The target is a four helix bundle protein from Clostridium.

Target sequence: MKTVNIREKLDVKKIEERLDKLKNFRELTAYKIALEEFYAKLYVILSELPFYEQYGIFDQCSRSAESILANLSEGTQSLYPKTAINFYSIALATANETQCWLDIMLVKKYFSSEDEYYQLNDLLEQVKKLIIYYIKDLIREIEL

Starting minibinder: GEYLSAAEIREIALDGLEELGASDAQIEAVRTGDYSALSEEEEYAAVFLLAAVYLAANEPSDESERVVENAMRRVRELRDR

Computed backbone of the complex, before any changes:
Amino acid sequence: MKTVNIREKLDVKKIEERLDKLKNFRELTAYKIALEEFYAKLYVILSELPFYEQYGIFDQCSRSAESILANLSEGTQSLYPKTAINFYSIALATANETQCWLDIMLVKKYFSSEDEYYQLNDLLEQVKKLIIYYIKDLIREIEL
Amino acid sequence: GEYLSAAEIREIALDGLEELGASDAQIEAVRTGDYSALSEEEEYAAVFLLAAVYLAANEPSDESERVVENAMRRVRELRDR
């Protein structure tokens, strides 16, 4: 018997269970913190930068921060655990890049106080910690 | 589809941790999947490296190489403190 019926070999119930587990990315705690607390505060600060930063720090830092959100949304909506891990790995690397931009802004004295820098950095550390939790959970699922 | 199993990916990450000079606790945590003995920073670096190896194994590219290097840097930074 060389005929392969792909549908018979798929566990349709497992696929349906995975679809039921897909969450609205807007409900993801890391996404909420990254958008509603971190990005909102960062964008206000970026909007007050000197005009000559329009295509420098403003452009690059905002794009980096937005990429964290995009990768979180893609990871949350991924049907396959390995694909979700891929997006979350990129989100972690991008969060590190964004922290590098915060460091540059601190050196250039674009924060009104060091407290602003620490507030933003702490929010990103919270986001990264949540992503680590998601990755650990996904790896555990792959290994089952 | 992956061509590398989860076990193979874990071994690659363990080899990387050893070459980078990661702590014995980090290496054991990745080996066993039990991160409870690690500080948050140790756990972050170890899990991120494991996840980066997943990415590089599944979707090799210039981007995945940069993510792996980013993860390796986190391990080295912690080692050097």

All structures and binding changes here are computed predictions, not lab measurements.

Step 1. With E59->P introduced, the binder's predicted affinity falls sharply relative to the starting design. Binder E59 sits in a loop and only grazes target N86, and the variant cannot be placed reliably on the target. So slight a contact hardly explains the loss; proline may restrict the loop between binder helices 3 and 4.

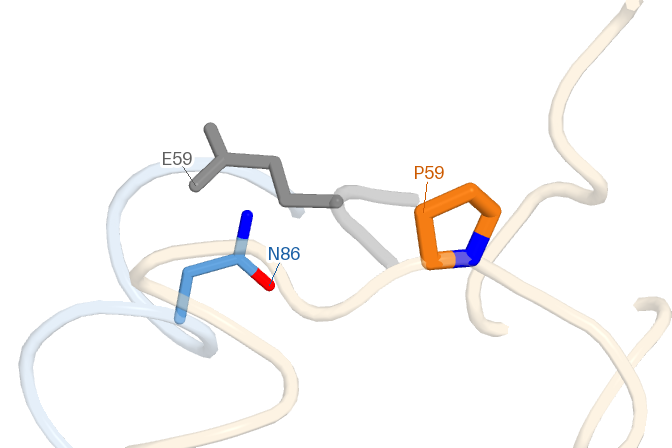
E59->P near target N86, overlaid on the earlier pose, with the old side chain gray, the new one orange and the target blue. Here and below, any dashes link polar atoms that lie close in one sampled model; the description keeps to bonds found in a majority of the models.

Step 2 tries F48->Y + E63->K; predicted binding drops steeply. In the starting design, still the incumbent, F48 on helix 3 rests against target L92 and A93, and E63 on helix 4 against target I90. The variant has no dependable bound structure. A hydroxyl may be unwelcome on that nonpolar patch, though the charge reversal could also be responsible.

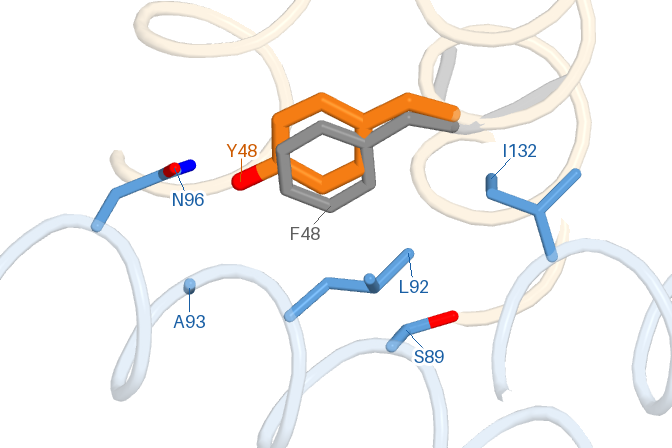
F48->Y beside target S89, L92, A93, N96 and I132.

Step 3 models Y44->E + R74->Q, and the pair appears to enhance binding greatly. On binder helix 3, Y44 hydrogen-bonds to target N96 and lies against K128 and I132. E44 keeps the latter contacts and adds a salt bridge to target K128, despite the like charge of target E125 nearby. On helix 4, R74 scarcely reaches target N96, whereas Q74 hydrogen-bonds to it. Plausibly the amide takes over N96 while the acid pairs with the lysine, but neither substitution is isolated. This becomes the incumbent.

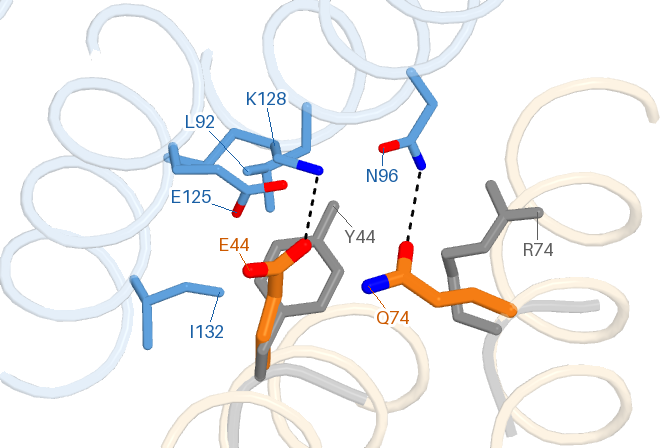
Y44->E + R74->Q with target L92, N96, E125, K128 and I132.

Step 4 compares E63->Q + N70->V with the incumbent, and its predicted binding is worse. Binder Q63 touches target I90 just as E63 does. Further along helix 4, N70 hydrogen-bonds to target N96 and the backbone of A93, while V70 merely leans on N96. Valine's side chain cannot hydrogen-bond, which seems the likelier cause.

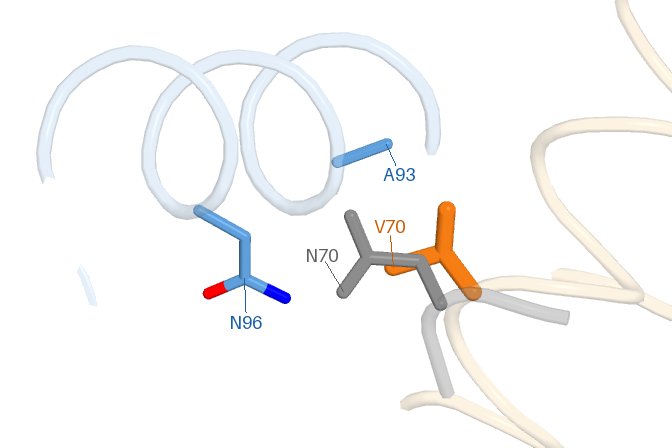
N70->V next to target A93 and N96.

Step 5. With L50->S + E63->I in place, computed affinity falls a long way. The incumbent's L50, on helix 3, covers target I139, and its E63 meets target I90; no trustworthy complex emerges for the variant. Serine probably gives up useful hydrophobic contact, although replacing the glutamate may contribute.

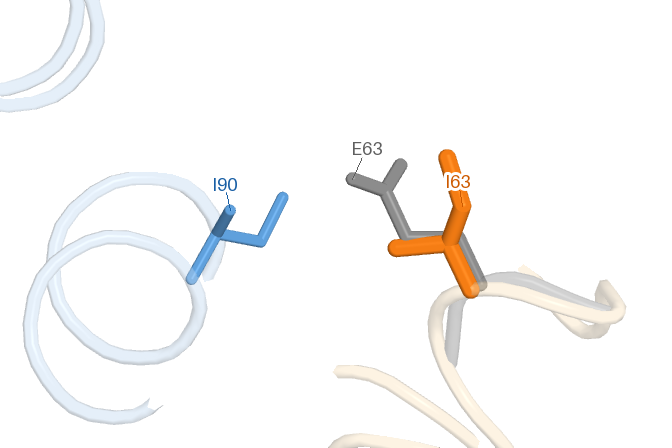
E63->I beside target I90.

Step 6 tries V47->F + F48->K; binding drops heavily, per the model. These helix 3 neighbors cover largely nonpolar surface, V47 against target I132, I135 and K136, and F48 against target L92 and A93. The variant's placement is uncertain, but phenylalanine may be too large for the valine's space, and burying a lysine's charge is usually costly.

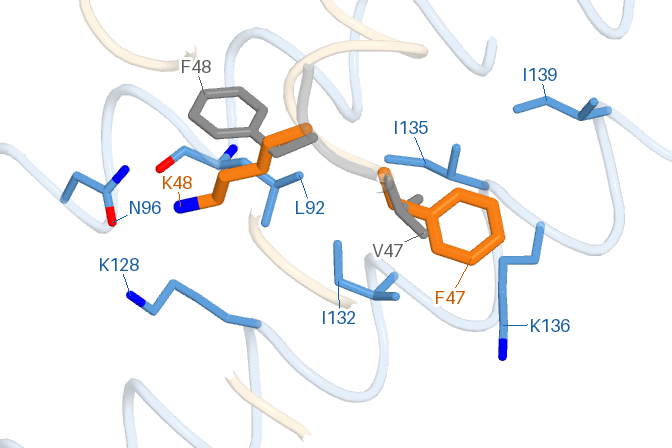
V47->F + F48->K overlaid on the earlier pose, with target residues including L92, I132, I135 and K136.

Step 7 models E40->S, which appears to leave binding about the same. Binder E40, on helix 3, forms a salt bridge with target K129, while the short serine only brushes that lysine. The bridge seems dispensable, perhaps because water competes well for both charges. The incumbent stays.

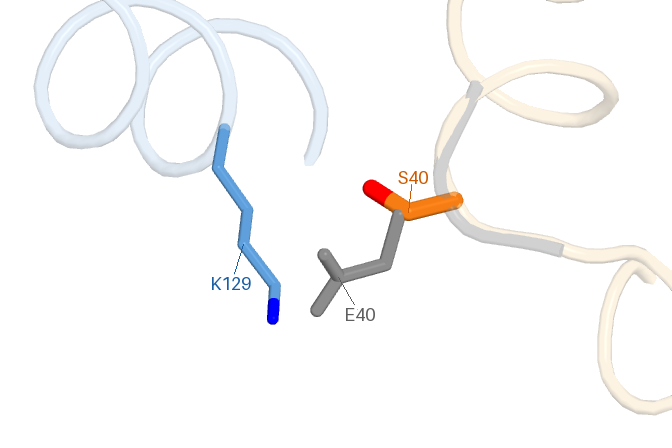
E40->S near target K129.

Step 8 sets Y35->D + F48->S against the incumbent, and its binding is predicted to be far worse. Binder Y35 reaches from a loop to target K136, and F48 covers target L92 and A93. With both rings gone, no convincing bound arrangement is found. Aspartate could in principle pair with the lysine, but serine presumably cannot replace a phenyl ring's hydrophobic surface.

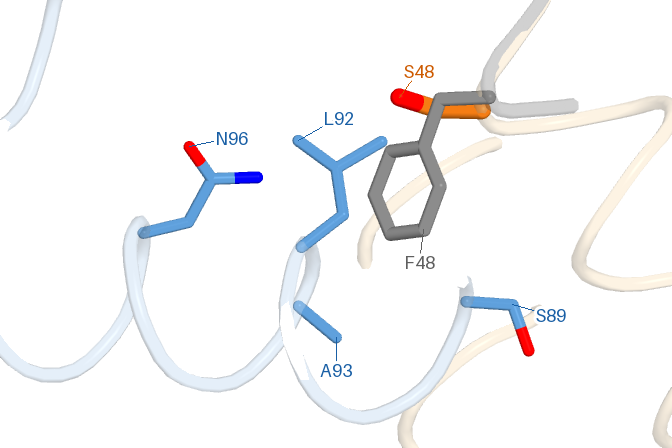
F48->S with target S89, L92, A93 and N96.

Step 9. With E40->S + L55->F introduced, predicted affinity rises. Binder S40 again gives up the bridge to target K129. On helix 3, L55 contacts target N86 and S89, whereas F55 lies against N86 and I90. Since E40->S alone is neutral, the gain probably comes from the larger ring reaching that isoleucine. Target A93 loses its contact with binder V67 and its backbone hydrogen bond with binder N70 in this structure. Both substitutions carry forward.

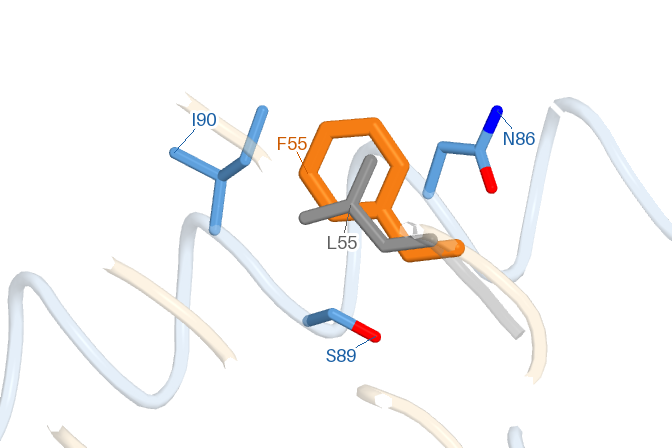
L55->F beside target N86, S89 and I90.

Step 10 tries G1->S; modeled binding improves. Neither glycine nor serine at the binder's N-terminus makes a lasting contact with the target, so the contacts do not explain this result. S1 joins the incumbent.

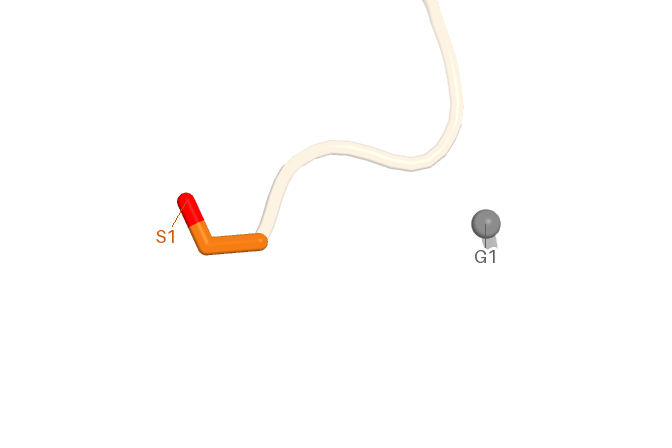
G1->S, with the old binder overlaid on the new pose and no target residue close enough to draw.

Step 11 models Y35->F + Y54->N, and binding looks essentially unaffected. Binder F35 keeps the contact with target K136. On helix 3, Y54 lies against target I139 and I142 and hydrogen-bonds to E143; N54 instead hydrogen-bonds to target N86 and the K82 backbone, and touches L144. Binder A6 and I9 also meet target L144, while binder R10 trades its salt bridge with target E143 for a hydrogen bond to that residue's backbone. Gains and losses may cancel, and the incumbent is retained.

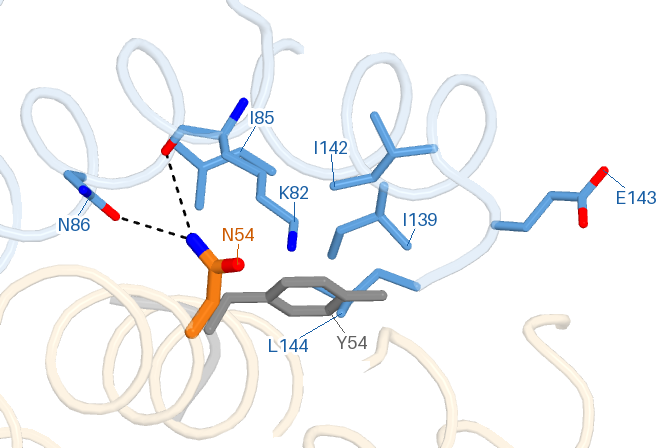
Y54->N among target K82, I85, N86, I139, I142, E143 and L144.

Step 12 weighs A51->M + N58->A against the incumbent, and its computed binding is much worse. Binder A51, on helix 3, sits against target I135 and hydrogen-bonds through its backbone to target S89, while binder N58 touches target K82. The variant finds no reliable docking position. So close an approach probably leaves no room for methionine, though the loss of N58 may matter too.

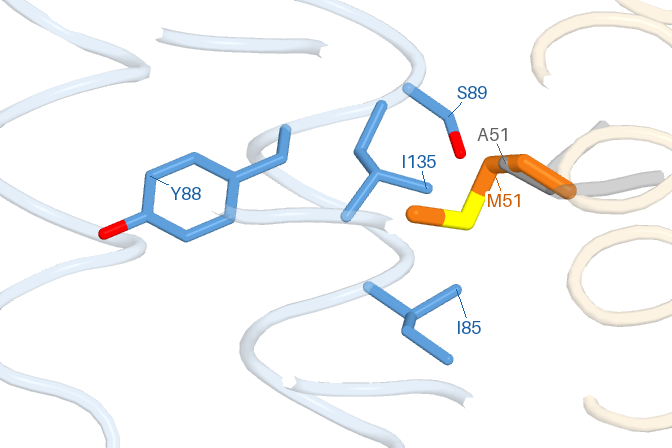
A51->M with target I85, Y88, S89 and I135.

Step 13. With N58->S + Q74->R introduced, expected affinity falls. Binder position 58 swaps its contact with target K82 for a hydrogen bond to N86, and binder Y54 picks up K82. Restoring R74 removes the hydrogen bond to target N96 and puts a positive charge near target K128, which also loses its packing with binder E44. That fits step 3 in suggesting glutamine suits position 74, although both comparisons involve a second substitution.

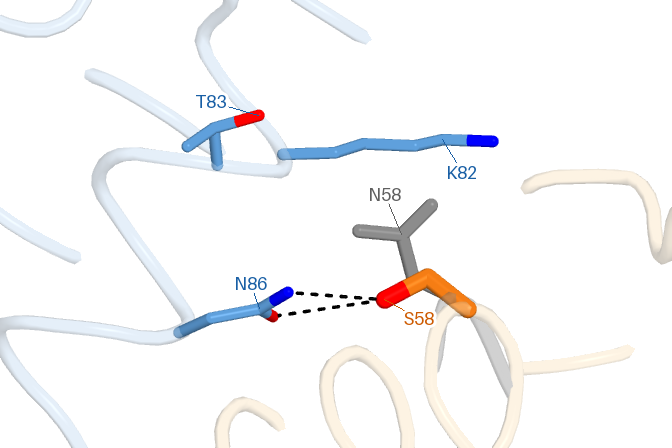
N58->S near target K82, T83 and N86.

Step 14 tries F48->L + L50->D; predicted binding plunges. The incumbent's F48 spans target S89, L92 and A93, and its L50 rests on target I139; the variant yields no credible complex. Leucine is smaller than phenylalanine but still nonpolar, so a carboxylate facing isoleucine looks the harsher change, though the two cannot be separated here.

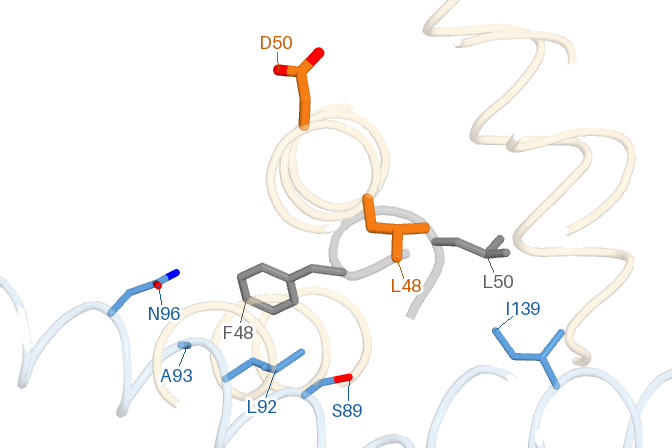
F48->L + L50->D overlaid on the earlier pose, with target S89, L92, A93, N96 and I139.

Step 15 models E43->M + F55->H, and the pair appears to impair binding severely. On binder helix 3, M43 still lies against target I132 and K136 but cannot form E43's salt bridge to K136. Binder H55 retains the contacts with target N86 and I90 and hydrogen-bonds to S89. The lost charge pair, a more polar ring against I90, or both could account for the drop.

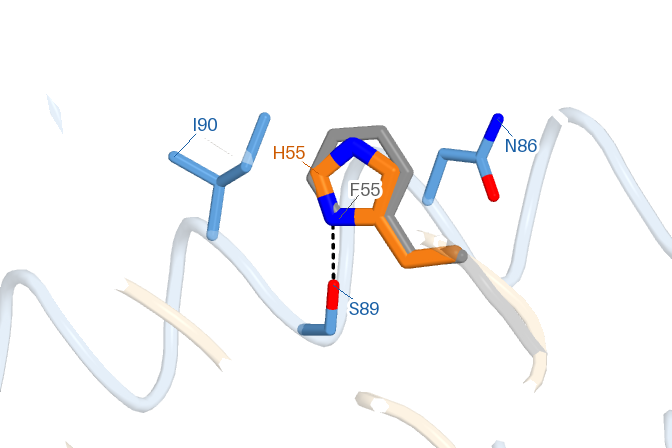
F55->H beside target N86, S89 and I90.

Step 16 compares E44->V + F48->P with the incumbent, and its predicted binding is far worse. Binder V44 loses the salt bridge to target K128 and only skims the surface. Binder P48 touches target L92 and I132 but leaves S89 and A93, and proline is likely to distort helix 3. Binder E43 also loses target I132, and binder Q74 touches target N96 without hydrogen-bonding; a new contact between binder S40 and target K129 evidently does not compensate.

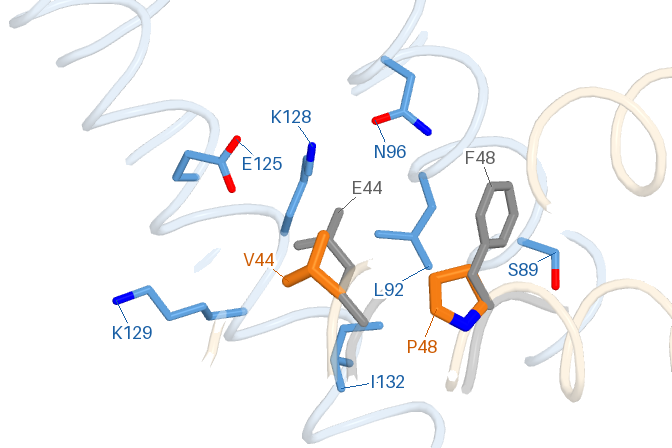
E44->V + F48->P with target S89, L92, N96, E125, K128, K129 and I132.

The best design overall is the incumbent from step 10, which carries G1->S + E40->S + Y44->E + L55->F + R74->Q and is predicted to bind far better than the start.

Final sequence: SEYLSAAEIREIALDGLEELGASDAQIEAVRTGDYSALSSEEEEAAVFLLAAVYFAANEPSDESERVVENAMRQVRELRDR

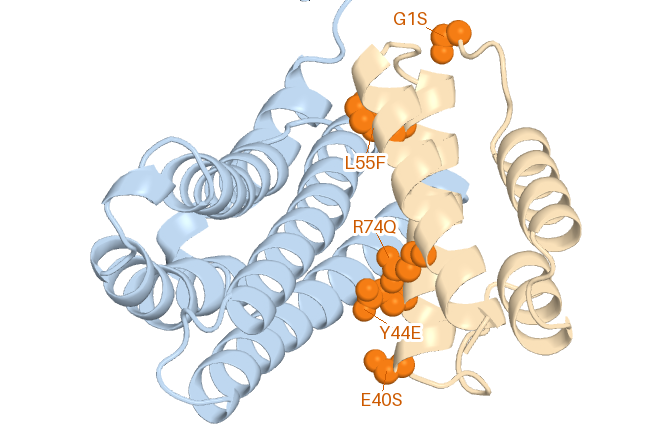
The whole final complex, with the target pale blue, the binder pale orange and side chains that differ from the start as orange spheres.

For this target, the predictions favor a nonpolar face on binder helix 3: V47 against target I132 and I135, F48 over L92 and A93, L50 on I139, a small A51 beside S89 and I135, and F55 reaching I90. Every variant replacing F48 fares far worse, though each carries another substitution.

Around that face they favor matched polar partners: binder E43 and E44 for target K136 and K128, and the amides of binder N70 and Q74 for target N96. Binder position 40 does not seem to need its charge, positions 35 and 54 tolerate the one pair tried, and the preference for S1 is unexplained. With the caveat that most evidence comes from paired substitutions, the predictions argue against polar or charged residues on the nonpolar face, extra bulk at binder positions 47 and 51, arginine near target K128, and proline in helix 3 or the loop after it.